Side-chain substitutions in a minibinder against NadR

The surface that the binder covered on the bacterial transcription repressor NadR consisted of an exposed strand edge, the loop leading into it and a neighbouring patch of largely hydrophobic helical residues. The 70-residue minibinder met it with a strand and two helices. All structures and binding effects described here were inferred by computation, not observed.

Target sequence: MNSKERRNAIVEVLQKNPDHPTPGKELSKMFNVSRQTIVQDMALIKTFNPNIASTSEGYLMIKDKSPLHQKEFKMHHAANRTEEELFTIVDHGGRVKNVSISHRVYGRITVELDIRSRQDAIDFMESFKGSKSKYLGEVTSGYHYHLVEADNDQRLQLIEQKLKEADLLAPLSPWEKEESEMI

Starting binder sequence: HKQEGDFTFKKPANKKALMLADTFLLLALLINKAEDEMEKEGASDEEIERADQMFMEIQKYFSAIHDALQ

Co-folded model of the target and the binder:
């Protein structure tokens, strides 16, 4: 078994036991290679498999996708600024994963989305033609939420800055301001 | 324990499904606003709870229609 075939086989072992650590000693024994060879293999494997992690108990594949590089923004703006909002997000590398509103009974009502481009934003806005967009803006008082995904936290920070500069974010409450300053 | 996004429409597969989800968002908000007005006018907790129960039944029909449109 060459080193490429061994690395593929290691990935298969971890896939069979998601969220359960496999010790490096066990992999070393399984493939009849040194512990040091397993460490070198795992360095390459993790480069191409971001769901694989090193822990004190061994190596594991994380089945539950972590929402790393996601942030929920509380929005506040007039309905006619929805295009500006969505373009600001996607132009800075954001992906809009949902829209939600606060609700008395459910806490939140959420629609999953996947807005990655200006064209996706245009297609989404077509569903809000005419009086529907006006009524929705009026009854929310301009408030709603977006979950935004980006490639890294620096990108999310840039998106937040651009949304703040455009005055598209809800004003922070004293409690929300205190939490944001802890970052 | 109240879960965030306790009610979620999955990503709409088509424009009709998106329009249905958007229509439900508007209906939910209008009912919420109506309940706020009822409370201002002195509605009892029982009256509000009855309205909430009826809305929860309406949501089930919207979910069924949304699933059928996918």
């Amino acid at each position: 078994m060459n080193s490429k075939e061994r690395r593929n086989a290691i990935v298969e072992v971890l896939q069979k036991n998601p969220d359960h650590p496999t010790p490096g000693k066990e992999l070393s024994k399984m493939f009849n290679v040194s512990r040091q060879t397993i460490v070198q293999d795992m360095a390459l494997i993790k480069t191409f498999n971001p769901n694989i992690a090193s822990t004190s108990e061994g190596y594991l594949m994380i089945k539950d996708k972590s929402p790393l590089h996601q942030k929920e923004f509380k929005m506040h703006h007039a309905a006619n600024r929805t295009e500006e909002e969505l373009f600001t997000i996607v132009d800075h590398g954001g992906r809009v994963k949902n829209v939600s509103i606060s609700h008395r009974v459910y806490g939140r009502i959420t629609v999953e989305l996947d807005i990655r481009s200006r064209q996706d934003a245009i297609d989404f806005m077509e569903s809000f033609k005419g009086s529907k967009s006006k009524y929705l803006g009026e009854v929310t008082s301009g408030y709603h939420y977006h979950l935004v995904e980006a490639d890294n936290d620096q990108r999310l920070q840039l998106i937040e800055q651009k949304l703040k500069e455009a005055d598209l974010l809800a004003p922070l409450s004293p409690w929300e301001k205190e939490e944001s300053e802890m970052i | 324990h109240k879960q965030e996004g306790d009610f979620t429409f999955k990503k709409p597969a088509n424009k009709k499904a998106l329009m249905l989800a958007d229509t439900f968002l508007l209906l939910a908000l209008l009912i919420n606003k109506a309940e706020d007005e009822m409370e201002k006018e002195g509605a009892s907790d029982e009256e509000i709870e009855r309205a909430d129960q009826m809305f929860m039944e309406i949501q089930k029909y919207f979910s069924a229609i949304h699933d059928a449109l996918q």

Each trial altered the working design, meaning the best binder up to that point. Residues belong to the binder unless identified as the target's.

Trial 1 was Thr8Gln + Gln59Val. Thr8, on the strand, lay against target Thr110 and Glu112, while Gln59, on the second helix, hydrogen-bonded to target Tyr106. For this variant, predicted affinity fell sharply relative to the starting design, and no reliable binding geometry emerged. Valine cannot make the side-chain hydrogen bond, which may have mattered, though either substitution could have been responsible.

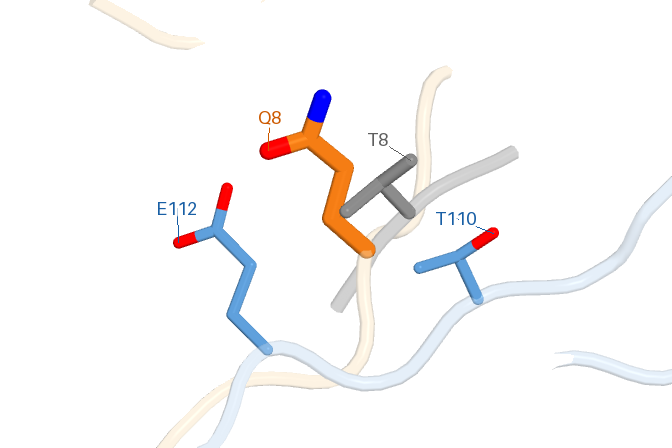
Thr8Gln laid onto the earlier pose near target Thr110 and Glu112, with the old side chain gray, the new one orange and target residues blue. Here and below, any dashes link polar atoms that lie close in one sampled model; a bond that most other predictions lack is treated as absent in the text.

Trial 2 was Pro12Leu + Leu29Trp. Pro12, in the loop after the strand, touched target Val111, and Leu29, on the first helix, sat among target Ile101, Leu136, Val139 and Thr140. The variant was predicted to associate far less readily than the working design and could not be placed with confidence. Tryptophan may have overfilled the hydrophobic site, or losing proline may have loosened the loop.

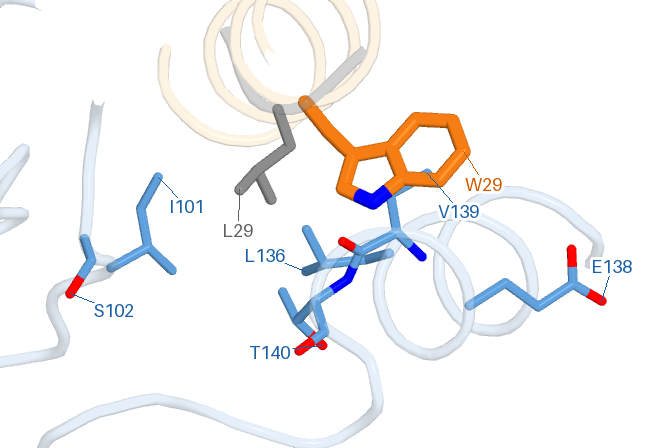
Leu29Trp laid onto the earlier pose among target Ile101, Leu136, Val139 and Thr140.

Trial 3 was Thr8Ser + Glu35Val. Thr8 contacted target Thr110 and Glu112, and Glu35, on the first helix, formed a salt bridge with target Arg104. Bearing these substitutions, the binder was predicted to bind more strongly, and it became the working design. Ser8 kept the contact with target Thr110, and Val35 rested against target Arg104, which now paired with Asp52. Glu4 and Asp6 gained hydrogen bonds to target Ser56 and Ser54, respectively, while Lys11 lost its backbone bond to target Glu112. The salt bridge from position 35 thus seemed dispensable, perhaps because other acidic residues lay nearby, but neither substitution was tested alone.

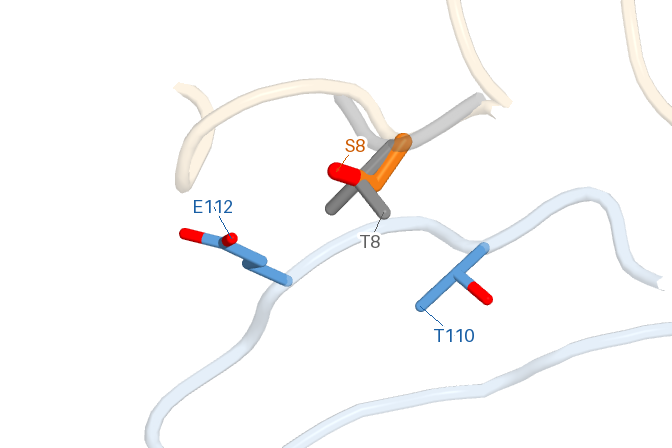
Thr8Ser near target Thr110 and Glu112, with the old binder laid onto the new pose.

Trial 4 was Asp36Glu + Met56Phe. Asp36, on the first helix, made a salt bridge to target Arg104, and Met56, on the second, leaned on target Val105. Computed affinity fell relative to the working design. Neither new side chain held a consistent target contact, and Glu4 lost its hydrogen bonds to target Gly24 and Ser56. Although charge and hydrophobicity were preserved, the longer acid or the rigid ring may have fitted poorly.

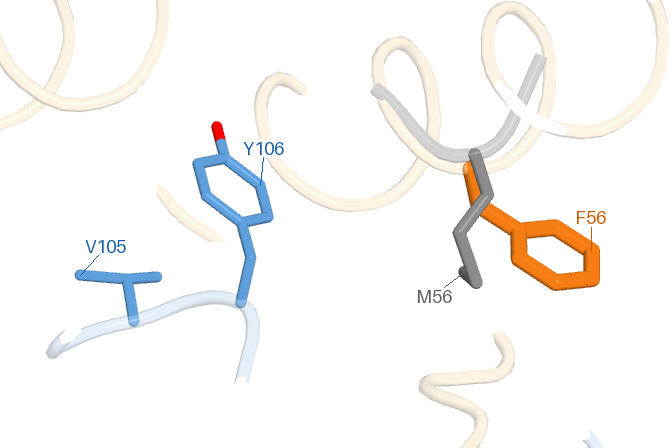
Met56Phe beside target Val105 and Tyr106.

Trial 5 was Gln3Met + Asp52Leu. Gln3, in the N-terminal loop, touched target Ser56 and Tyr106. Asp52, on the second helix, paired with target Arg104 and touched target Val105. The variant was modelled as associating much less readily, with no dependable bound arrangement. Removing the charge facing the arginine was a plausible cause.

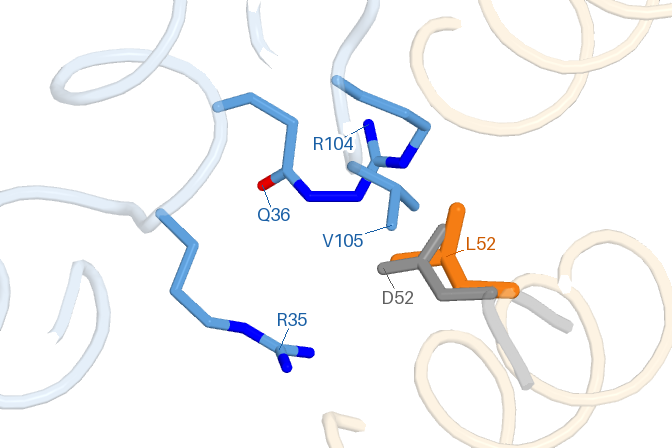
Asp52Leu laid onto the earlier pose near target Arg104 and Val105.

Trial 6 was Asp6Pro + Met56Val. Asp6, just before the strand, made a salt bridge to target Lys46 and hydrogen bonds to target Ser54, Tyr106 and Arg108, while Met56 contacted target Val105. With this pair, the binder was expected to bind with about unchanged strength, and the working design stayed. Pro6 only grazed target Tyr106 and Arg108, as Val56 did target Val105 and Tyr106. Glu4 shifted to form a backbone hydrogen bond with target Val105, possibly offsetting some of the losses.

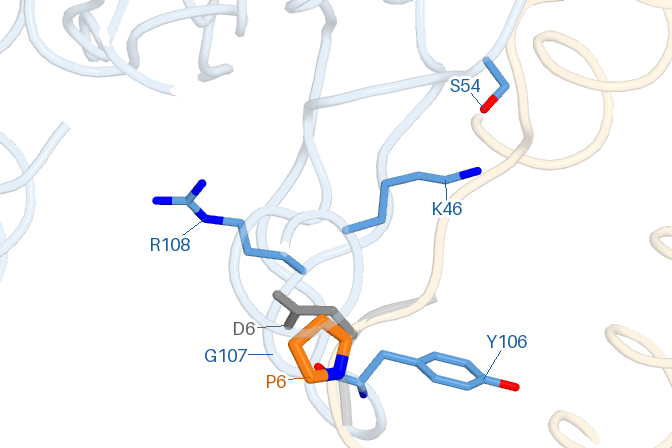
Asp6Pro with target Lys46, Ser54, Tyr106 and Arg108.

Trial 7 was Asp52Ser + Phe55Asn. Asp52 held its salt bridge to target Arg104, and Phe55, a helical turn away, nestled against target His103, Tyr106 and Ile109. Predicted affinity dropped steeply, and the complex could not be modelled confidently. Both a charge and a broad aromatic surface were removed, which probably deprived the second helix of its hold on the target loop.

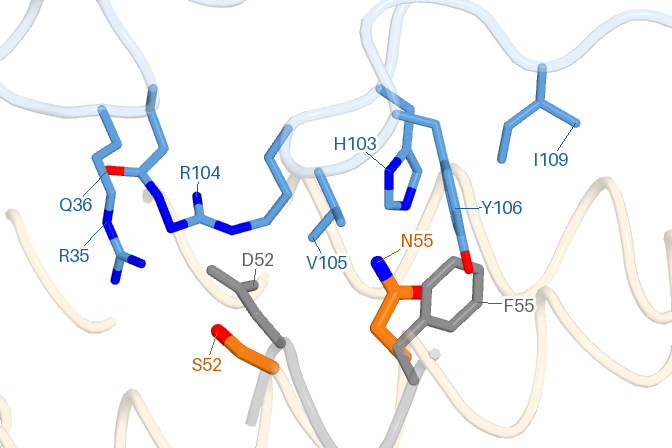
Asp52Ser + Phe55Asn laid onto the earlier pose near target His103, Arg104, Val105, Tyr106 and Ile109.

Trial 8 was Glu4Gln + Asp52Ile. Glu4, in the N-terminal loop, hydrogen-bonded to the backbone of target Gly24 and Ser56, and Asp52 engaged target Arg104 and Val105. The variant was predicted to associate far less readily, and its placement was uncertain. Isoleucine cannot form a salt bridge, making it the likelier cause, although Glu4Gln also removed a charge.

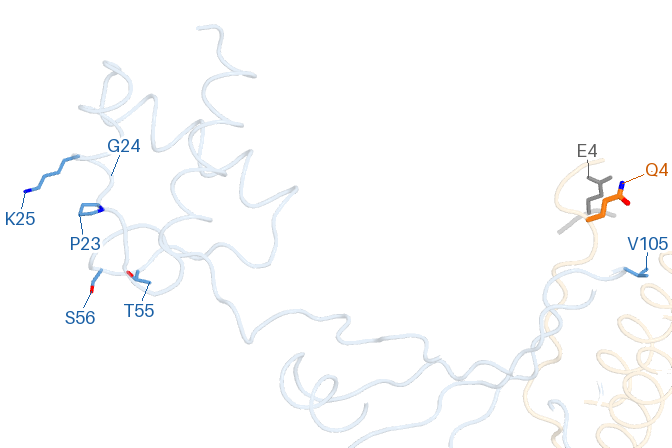
Glu4Gln near target Gly24, Ser56 and Val105.

Trial 9 was Leu26Glu + Ile31His, both on the first helix. Leu26 only brushed target Leu136 and Val139, and Ile31 had no persistent target contact. Bearing both, the binder was computed to bind more strongly and became the working design. Glu26 settled against target Leu136 and His31 against target Arg104. Leu30 and Lys33 reached target Leu136 and Val139, respectively, and Asn32 gained a hydrogen bond to the backbone of target Ser102. Glu4 lost its hydrogen bonds, and Leu29 left target Val139. Broader engagement of the first helix may explain the gain, which belonged to the pair.

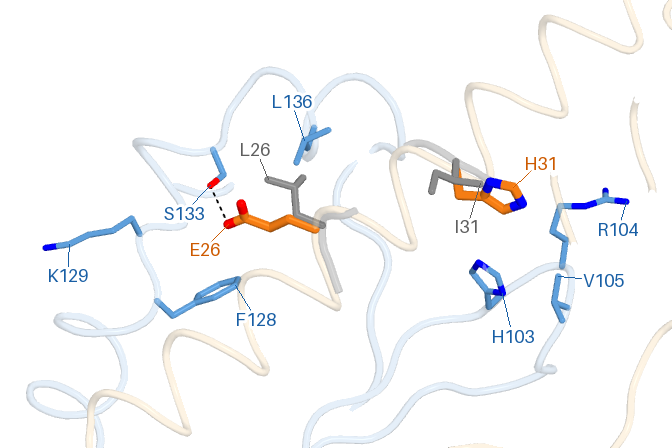
Leu26Glu + Ile31His with target His103, Arg104, Phe128 and Leu136.

Trial 10 was Ser8His + Asp52Tyr. Ser8 touched target Thr110, and Asp52 still paired with target Arg104. For this variant, modelled affinity fell far below that of the working design, with no trustworthy pose. Loss of the salt bridge again offered an explanation, though added bulk at either position could have contributed.

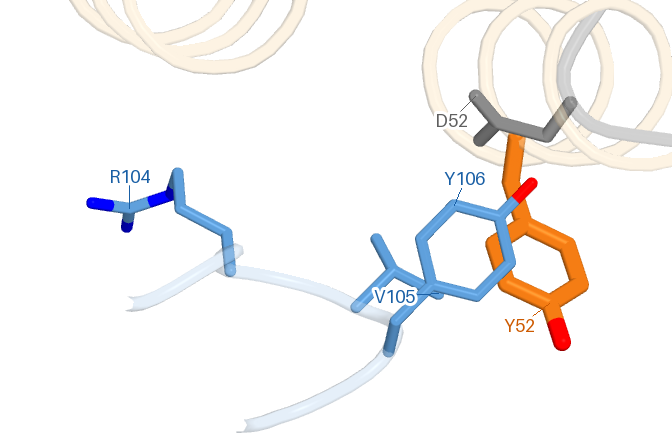
Asp52Tyr beside target Arg104, Val105 and Tyr106.

Trial 11 was Phe7Tyr + Asp22Gly. Phe7, on the strand, lay against target Tyr106 and made backbone hydrogen bonds with target Arg108 and Thr110. Asp22, on the first helix, touched target Phe128. The variant was predicted to associate about as readily as the working design and was not carried forward. Tyr7 preserved the ring contact and backbone pairing, whereas Gly22 scarcely reached target Phe128. This suggested that either ring could serve and that the aspartate had contributed little.

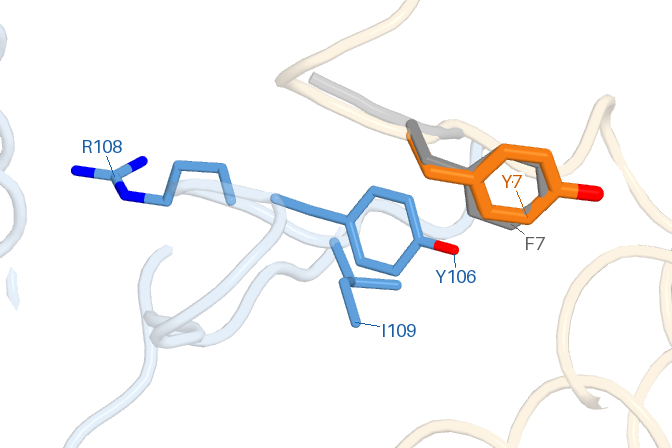
Phe7Tyr near target Tyr106, Arg108 and Ile109, with the old binder laid onto the new pose.

Trial 12 was Phe7Asp + Leu25Pro. Phe7 contacted target Tyr106 and paired with the target strand, while Leu25, within the first helix, covered target Ile109 and Val111. With these substitutions, the binder was expected to bind much less strongly, and no convincing complex was obtained. Proline tends to break helices and aspartate is a poor substitute for an aromatic strand residue, so either could have disrupted the interface.

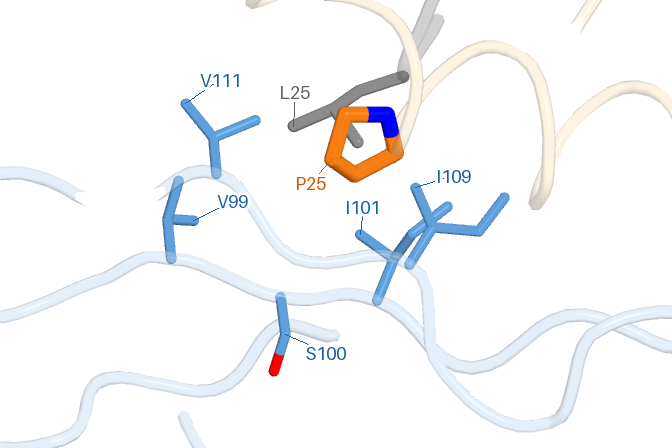
Leu25Pro laid onto the earlier pose near target Ile101, Ile109 and Val111.

Trial 13 was Ser8Glu + Ala28Ser. Ser8 touched target Thr110, and Ala28, on the first helix, hydrogen-bonded through its backbone to target His103. Predicted affinity fell greatly, leaving the binding geometry unresolved. Glu8 might have been repelled by target Glu112, or the new hydroxyl might have been hard to accommodate, but there were no reliable contacts to distinguish these ideas.

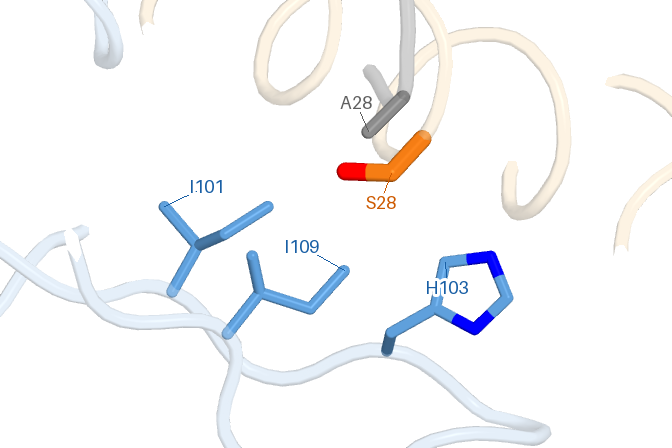
Ala28Ser with target Ile101, His103 and Ile109.

Trial 14 was Glu4Asn alone. In this working design, Glu4 had no stable partner on the target. The variant was computed to associate about as readily, and the working design was retained. Asn4 made only a glancing contact with target Val105, consistent with a loop position that by then added little.

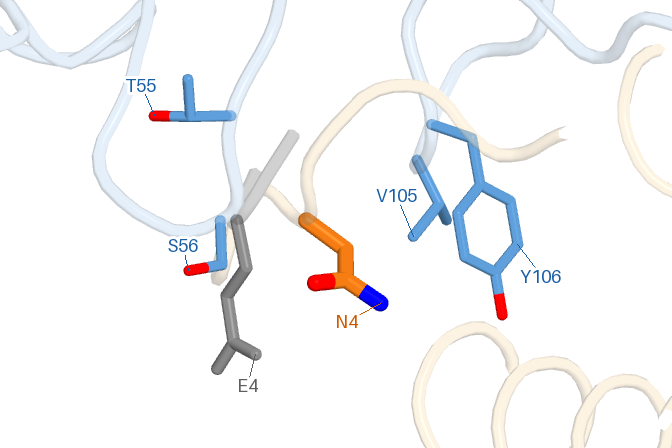
Glu4Asn near target Ser56, Val105 and Tyr106, with the old binder laid onto the new pose.

Trial 15 was Asp22Leu alone. Asp22 rested against target Phe128. Bearing this substitution, the binder was predicted to bind more strongly, and it became the working design. Leu22 contacted both Phe124 and Phe128 of the target, although Met19, Leu30 and Lys33 lost contacts. Here the gain could be assigned to a single change, probably because a nonpolar side chain suited the aromatic patch better than a carboxylate, which is costly to remove from water.

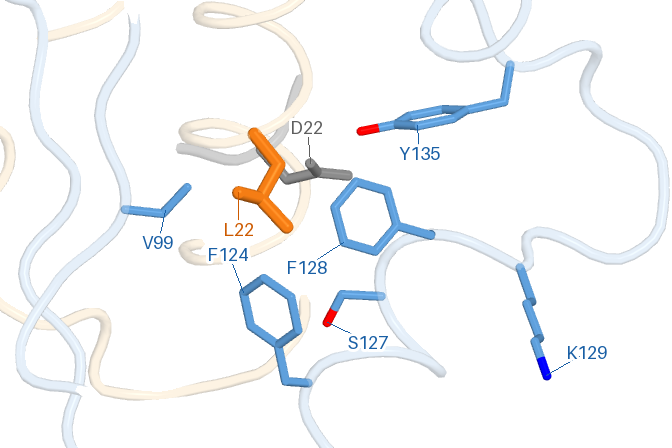
Asp22Leu with target Val99, Phe124, Ser127 and Phe128.

Trial 16 was Leu22Met + Ala28Gly. Leu22 lay against target Phe124 and Phe128, and Ala28 both touched and hydrogen-bonded to target His103. For this variant, predicted affinity stayed about level, and it was not adopted. Met22 kept both phenylalanine contacts and reached target Val99, while Gly28 retained only the backbone bond. Methionine appeared to suit the patch as well, though opposing effects of the substitutions could have cancelled.

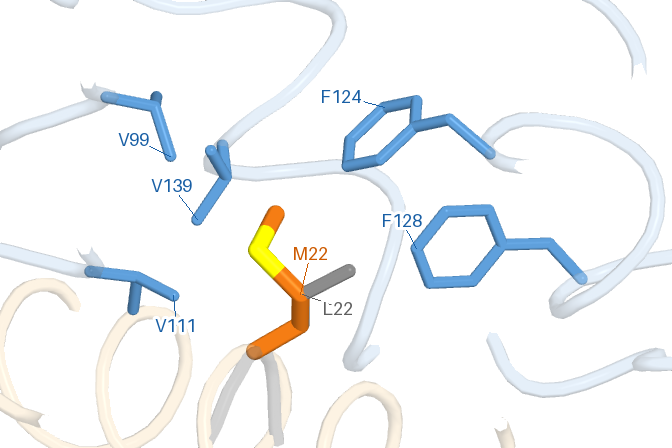
Leu22Met near target Val99, Phe124 and Phe128, with the old binder laid onto the new pose.

The best design overall came from trial 15 and carried Thr8Ser + Asp22Leu + Leu26Glu + Ile31His + Glu35Val. It was predicted to bind far more strongly than the start, with a confidently modelled interface.

Final binder sequence: HKQEGDFSFKKPANKKALMLALTFLELALLHNKAVDEMEKEGASDEEIERADQMFMEIQKYFSAIHDALQ

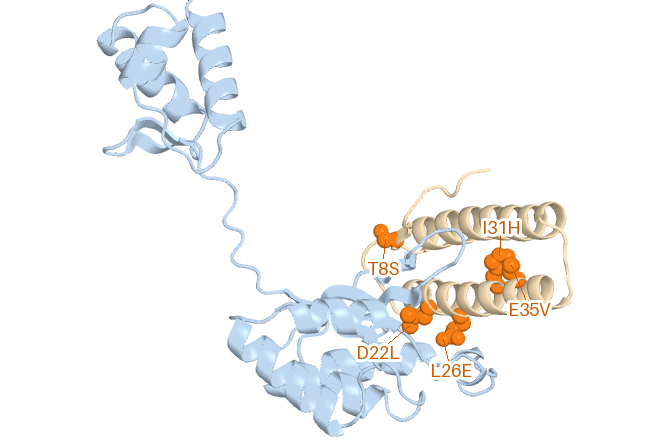
The whole final complex, with the target pale blue, the binder pale orange and side chains that differ from the start as orange spheres.

Taken together, the predictions favored a binder that paired the backbone of positions 7 and 9 with the target strand from Arg108 to Glu112, with phenylalanine or tyrosine at 7 against target Tyr106. On the first helix, they favored leucine or methionine at 22 against target Phe124 and Phe128, leucine at 25 and 29 over target Ile109, Val111 and Ile101, and alanine or glycine at 28 beside target His103. Glu26 with His31, and Ser8 with Val35, were supported only as pairs. Around the target loop, the favored design placed Glu39 and Asp52 against target Arg104, Asn32 against the backbone, and Phe55, Met56 and Gln59 over target His103, Val105 and Tyr106.

The predictions argued most consistently against replacing Asp52 with an uncharged residue or putting glutamine, histidine or glutamate at position 8. They also disfavored variants with proline at 25, tryptophan at 29, serine at 28, valine at 59 or no ring at 7 or 55, and less severely Asp36Glu + Met56Phe. Each of these cautions came from paired substitutions, so the clearest single preference remained a hydrophobic side chain at position 22, facing the target's phenylalanines.